The target was 8-oxo-dGTP diphosphatase from Nocardiopsis.

Target sequence: MADTDPAGCVVVITNGRGQVLLQLRDDIEGICWPGHWSLPGGHREAGESWERAARREVAEETGIVLDVVSEVSVDEHPGGQDRVFHADWDGAERDLVLGEGQALRFCDPDRLPAPVPPHIAHFIRQTAELKRTV

Starting minibinder sequence: RYIFFSDREYMKELLREIFEKYVRPEFIEALRERIENGNVSFSEFVYFFRKYLKDFIKENVEGGEELFNNEFKEAVYEVFMEYREEIYQEVKEQ

Here is the predicted structure of the unmutated complex.
Amino acid sequence: MADTDPAGCVVVITNGRGQVLLQLRDDIEGICWPGHWSLPGGHREAGESWERAARREVAEETGIVLDVVSEVSVDEHPGGQDRVFHADWDGAERDLVLGEGQALRFCDPDRLPAPVPPHIAHFIRQTAELKRTV
Amino acid sequence: RYIFFSDREYMKELLREIFEKYVRPEFIEALRERIENGNVSFSEFVYFFRKYLKDFIKENVEGGEELFNNEFKEAVYEVFMEYREEIYQEVKEQ
């Protein structure tokens, strides 16, 4: 994860216990949010849909092969688009493959680890609210 | 008021004032420059919004580091979202 975090997507992945998968970013100078717990994600490659980009980035970073992702929100800004997706995955932490960052952890959304960027905390709450309406 | 450091609404009022009076032009110009390189995300907008506010407070407010708690984090996001459309418009304009 470079210090230029291009327009992209993140995925709020929840398990059957309602926990959210977080990724501890590298703690290095010059990147945005160093050493913070964030969501897996990345940017779209040429010719790729946003849904395919979300699934690809999650697989690369965590080893999770997602089937369905659901759109939570879209933000259009001068740098491009940022998308938030949600997906369910009910596997175990031991089955994760750390592809990027320092750690992967399923966390209770009511007791998130510190530090978490404010927009990431918001995306987690927003996703939880949407799930309650289903 | 002394409850300011723990009160979300008062923190937000402080951040609005600092942004409007002291930080806004420099923040907007910095984001314009980064966009010329083509690699600015929503995460980066939030990161630099927080950074410019935090740097101002550290440099100009006595005891300002005491503000950098969970209420500050939440207030930064909420204030950013209040200004988001204006920020995006200003960054696009020359």

Nothing here was measured; every structure and every effect on binding is a prediction.

The first mutant made two edits, Phe42→Gly and Tyr88→His, to the starting binder, which served as the reference. What they did, basically, was sharply reduce predicted binding. Phe42, on the binder's second helix, had lain against target Asp75, Asp82, His119 and Phe123, while Tyr88, on the third, had hydrogen-bonded to target Asp75. The mutant could not be placed reliably. Glycine removes a side chain and can loosen a helix, but either edit could have been responsible.

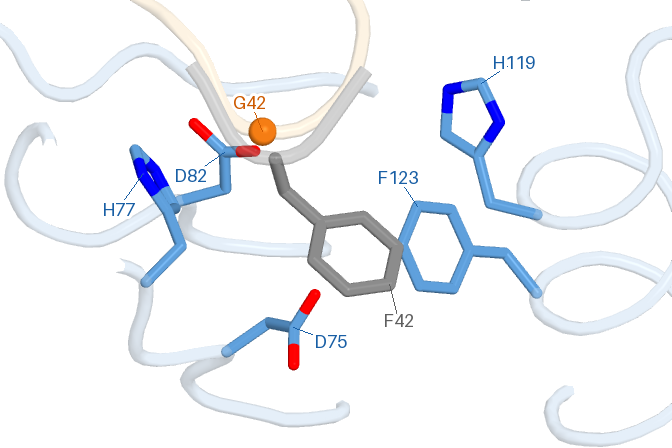
Phe42→Gly is shown with target Asp75, His77, Asp82, His119 and Phe123, with the old side chain in gray, the new residue in orange and the target in blue. Dashes in these pictures mark polar contacts in a single prediction; the description keeps to bonds found in a majority of the models.

All told, the mutant with Phe42→Tyr and Val46→Ser was predicted to bind far more weakly. Binder Val46, a turn along the second helix, had rested against target Trp33 and His119. No dependable arrangement emerged, though hydroxyl groups may have been costly to bury at these formerly nonpolar positions.

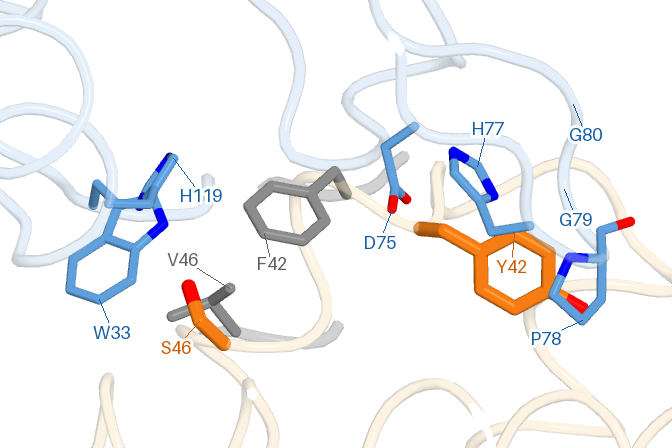
Phe42→Tyr and Val46→Ser are overlaid on the reference pose near target Trp33, Asp75, His77 and His119.

The binder with Ser41→Leu and Tyr88→Asn was expected to bind less avidly than the reference. In the loop before the second helix, leucine replaced glancing contacts with packing against target Ala7 and His43. Asn88 still met target His77 and Pro78 but lost the packing and hydrogen bond to Asp75, and binder Lys92 slipped off Pro78. Those losses may have outweighed the loop's new contacts.

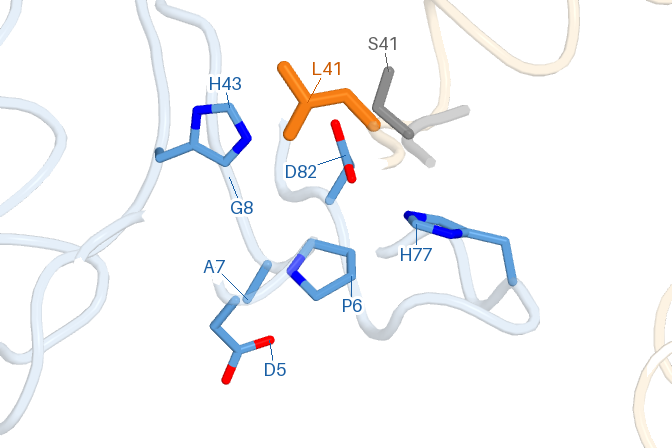
Ser41→Leu is shown among target Pro6, Ala7, His43, His77 and Asp82.

Under Ser41→Tyr and Tyr47→Val, modelled binding was severely impaired. Tyr47, on the binder's second helix, had covered target Cys32 and Trp33. Valine has less reach and suits helices poorly, but the mutant's placement was too uncertain to separate that from the added bulk in the loop.

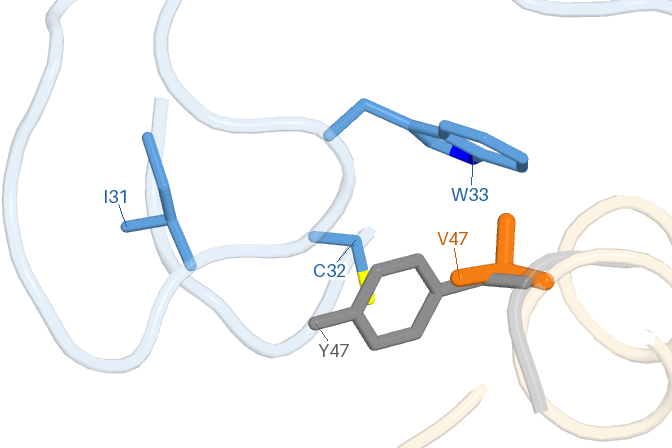
Tyr47→Val is superimposed on the reference pose beside target Ile31, Cys32 and Trp33.

Per the model, Tyr47→Trp with Lys73→Arg probably impaired recognition of the target, and by a wide margin. Lys73, on the binder's third helix, had hydrogen-bonded to the backbone of target Val116 and leaned on Pro118. Both edits kept the chemical class while adding bulk, but no trustworthy structure showed whether crowding was the cause.

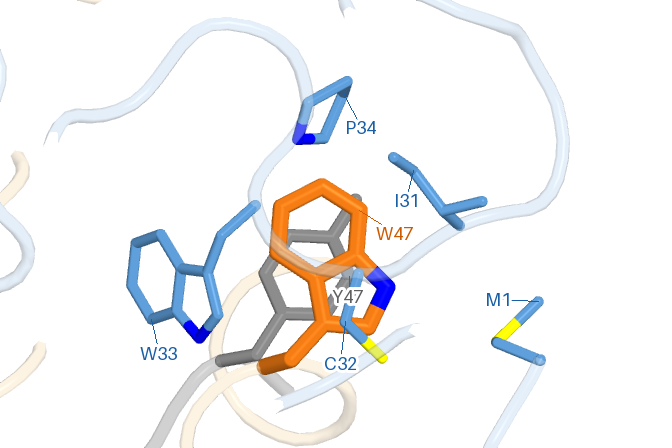
Tyr47→Trp is shown beside target Ile31, Cys32, Trp33 and Pro34.

Ser41→Val with Glu74→Trp likely disfavored complex formation, with a large predicted loss. Glu74, on the binder's third helix, had formed a salt bridge with target Arg125, which tryptophan cannot reproduce. The binding geometry was unresolved, so valine's part remained unknown.

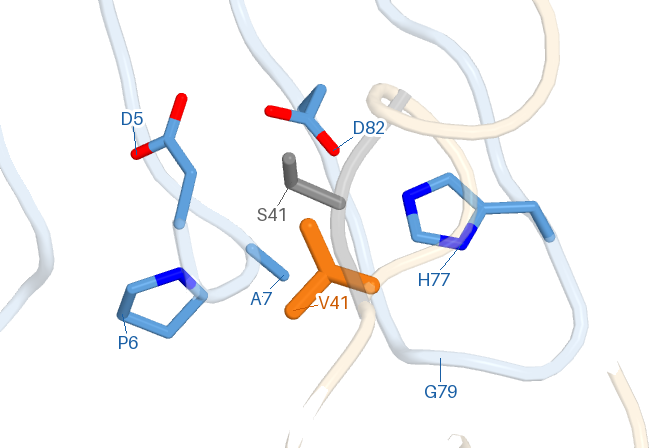
Ser41→Val is overlaid on the reference pose near target Pro6, Ala7, His77 and Asp82.

What Phe42→Leu and Glu74→Asn did was reduce computed binding. Leu42 kept target Asp82 and Phe123 but gave up Asp75, His77 and His119. Asn74 made no lasting contact in place of the salt bridge, and binder Ser43 lost its hold on target His119. Either set of losses could have explained the decline.

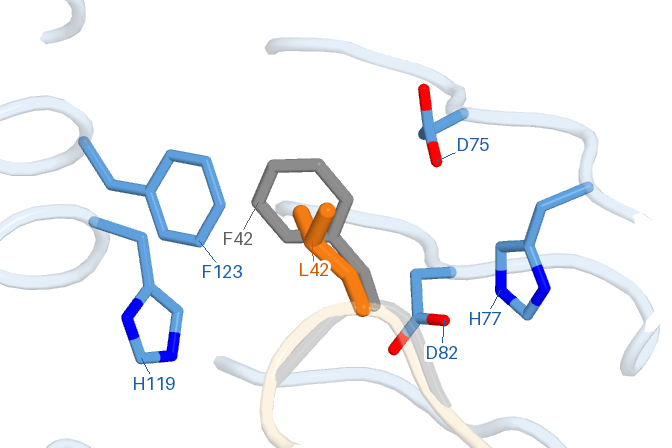
Phe42→Leu is shown with target Asp75, His77, Asp82, His119 and Phe123.

Overall, the mutant with Glu44→Ile and Lys92→Arg was predicted to bind much more weakly. Binder Glu44, on the second helix, had only grazed target Cys32, and Lys92, at the end of the third, had rested on target Pro78. These modest contacts did not explain so large a drop, and the mutant found no convincing placement.

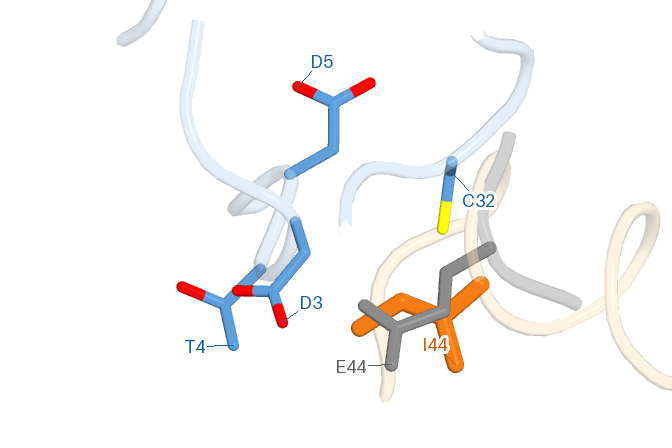
Glu44→Ile is laid onto the reference pose near target Asp3, Thr4, Asp5 and Cys32.

The binder with Ser41→Ala and Phe42→Trp was expected to bind far less avidly than the reference. Its contacts could not be assigned with confidence. Tryptophan may have been too large for the space phenylalanine had filled between target Asp75, Asp82, His119 and Phe123, although alanine was not tested alone.

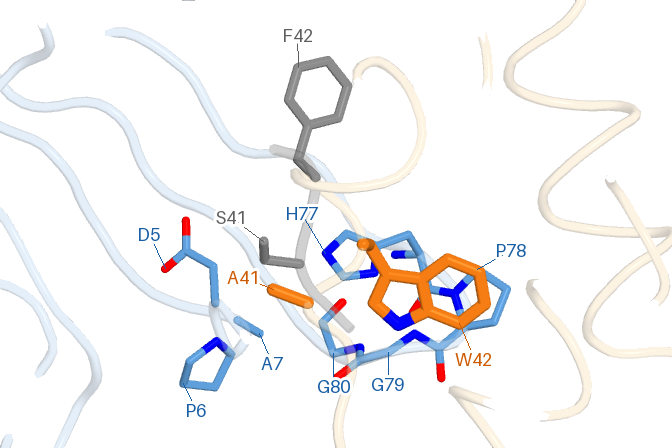
Phe42→Trp and Ser41→Ala are overlaid on the reference pose near target Pro6, Ala7, His77 and Pro78.

Under Ser43→Lys and Arg84→Tyr, predicted binding was greatly impaired. Ser43, on the binder's second helix, had hydrogen-bonded to target Trp33 and His119, and Arg84, on the third, had paired with target Asp75. Lysine may not have fitted the serine's niche, and tyrosine lacks the charge for a salt bridge, but no reliable complex was available to check either idea.

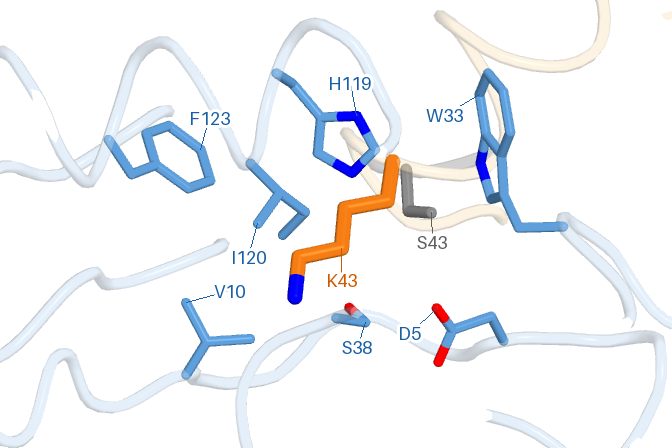
Ser43→Lys is superimposed on the reference pose among target Trp33, His119, Ile120 and Phe123.

Per the model, Val46→Phe with Tyr47→Val probably did serious harm to recognition. Both original binder residues had pressed against target Trp33. Exchanging the places of a small and an aromatic side chain may have spoiled that fit, though where the mutant sat was unclear.

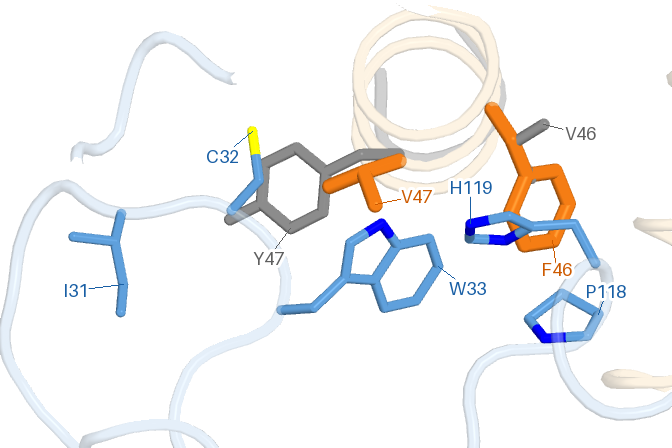
Val46→Phe and Tyr47→Val are laid onto the reference pose near target Cys32, Trp33, Pro118 and His119.

Lys73→Trp with Tyr88→Phe likely disfavored complex formation in the prediction. Trp73 lost the hydrogen bond to target Val116 and only brushed Pro118. Phe88 retained target His77 and Pro78 but, lacking the hydroxyl, let go of Asp75, as asparagine had. Binder Phe42, Val46 and Glu74 also lost contact with target Asp75, His119 and Arg125, respectively, suggesting a wider shift.

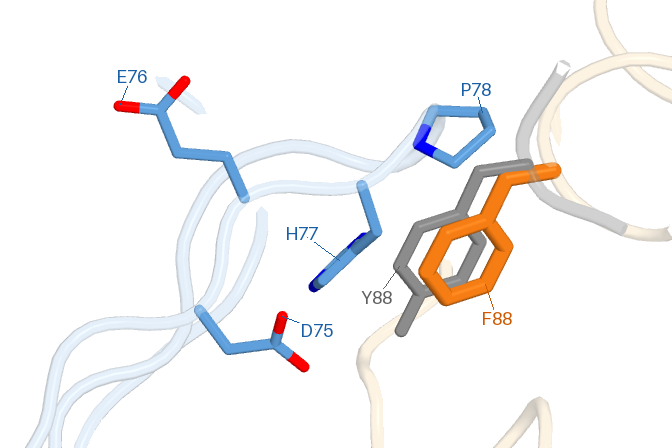
Tyr88→Phe is shown against target Asp75, Glu76, His77 and Pro78.

The binder with Asn39→Arg and Lys73→Met was expected to bind more avidly than the reference, which was still the starting design. In the binder's loop, Asn39 had scarcely reached target Pro6, whereas the longer arginine lay against both Pro6 and His43. Met73 gave up the hydrogen bond to target Val116, kept Pro118 and added Trp33. Its flexible nonpolar chain may have fitted between those rings better than charged lysine or bulky tryptophan. Neither edit was isolated, and both were carried forward in the new reference.

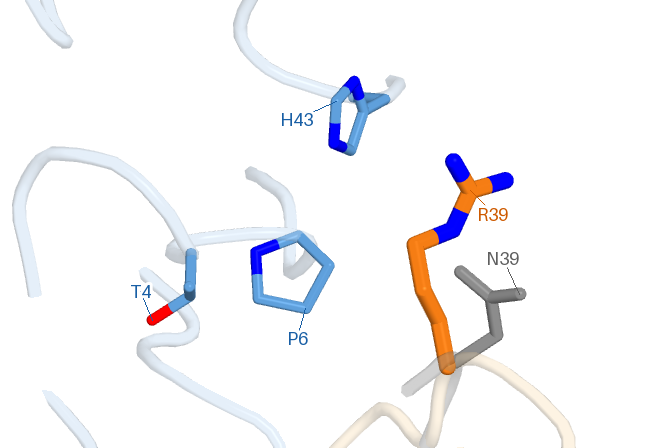
Asn39→Arg is shown with target Thr4, Pro6 and His43.

Under Ile35→Leu and Val46→Ile, predicted binding was roughly preserved. Leu35, on the binder's first helix, still met target Pro78, and Ile46 still met target Trp33 and His119, suggesting that both sites tolerated a similar aliphatic residue. Binder Tyr77 gained a hydrogen bond to target His122 without evident net benefit. Neither edit was kept.

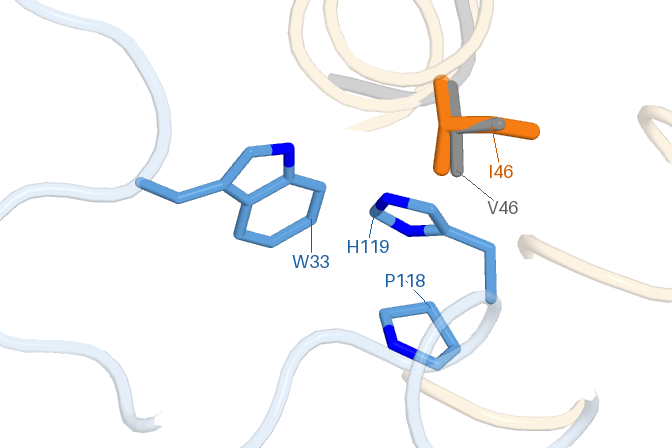
Val46→Ile is shown beside target Trp33, Pro118 and His119.

What Ser41→Leu and Phe42→Leu did together was boost predicted binding. Where serine had only skimmed the target, Leu41 settled against its Ala7, His43 and Asp82. Leu42 kept target Asp75 and Asp82, including the backbone hydrogen bond to Asp82, but released His77, His119 and Phe123. Binder Arg39 gained a hydrogen bond to the backbone of target Arg44, while binder Ser43 lost its side-chain hydrogen bonds to target Trp33 and His119. Closer engagement of the loop apparently outweighed the losses, and this mutant became the reference. Each leucine had earlier appeared in a poorer mutant, alongside Tyr88→Asn or Glu74→Asn. Those partners may have caused the harm, or the leucines may have needed each other or the newer background.

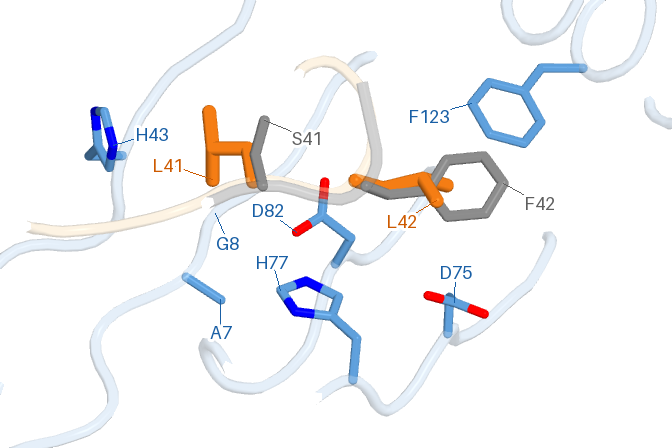
Ser41→Leu and Phe42→Leu are shown among target Ala7, His43, Asp75, His77, Asp82 and Phe123.

All told, the mutant with Tyr77→Phe and Glu86→Asp was predicted to bind about as well as the reference. On the binder's third helix, Phe77 kept tyrosine's contacts with target Pro118, His119 and His122, suggesting that the ring mattered more than the hydroxyl. Position 86 had no persistent contact with either residue in place. The reference was unchanged.

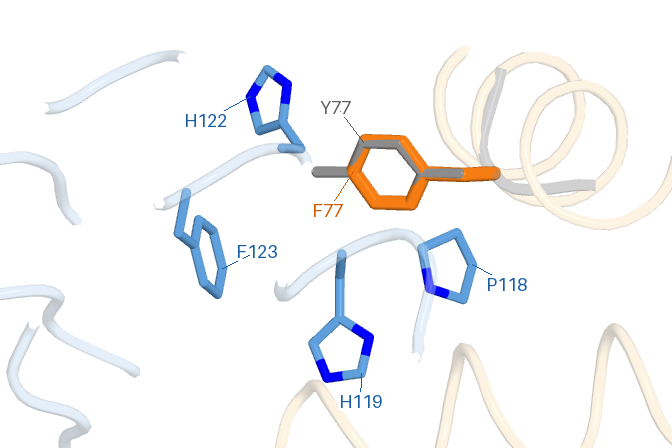
Tyr77→Phe is shown with target Pro118, His119, His122 and Phe123.

The best design overall carried Asn39→Arg, Ser41→Leu, Phe42→Leu and Lys73→Met. It was predicted to bind better than the starting binder, and its interface was modelled with confidence.

Final sequence: RYIFFSDREYMKELLREIFEKYVRPEFIEALRERIENGRVLLSEFVYFFRKYLKDFIKENVEGGEELFNNEFMEAVYEVFMEYREEIYQEVKEQ

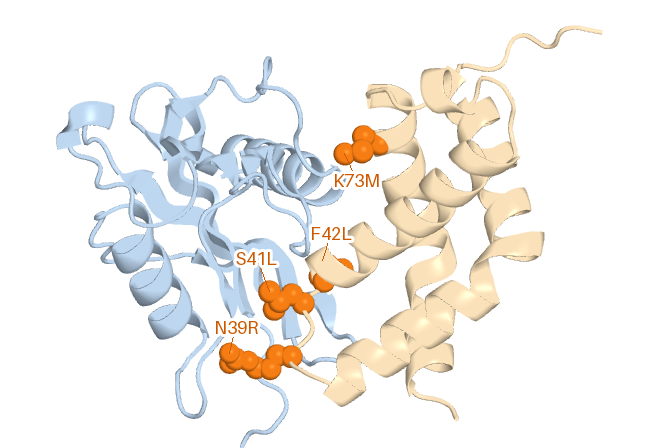
The final complex is shown with the target in pale blue, the binder in pale orange and the edited side chains Arg39, Leu41, Leu42 and Met73 as orange spheres.

The predictions favored a binder that enclosed target Trp33 and the nearby Pro118 and His119. On the binder, that meant a small serine at 43, valine or isoleucine at 46, tyrosine at 47, a flexible nonpolar methionine at 73, and tyrosine or phenylalanine at 77. They also favored a loop reaching target His43 through a long arginine at 39 and a leucine at 41, with leucine at 42 against target Asp75 and Asp82. The gains came in pairs, 39 with 73 and 41 with 42, so no single edit earned the credit.

The favored designs also kept their polar anchors: binder Arg84 and the Tyr88 hydroxyl on target Asp75, and binder Glu74 on target Arg125. Binder Ile35, Phe45, Tyr88, Val91 and Lys92 surrounded target Pro78. The predictions argued against removing those anchors, and against glycine or larger aromatics at 42, lysine at 43, serine or phenylalanine at 46, valine or tryptophan at 47, and arginine or tryptophan at 73. Each of those cautions rested on mutants with two edits, so the partner edit may have borne some or all of the cost.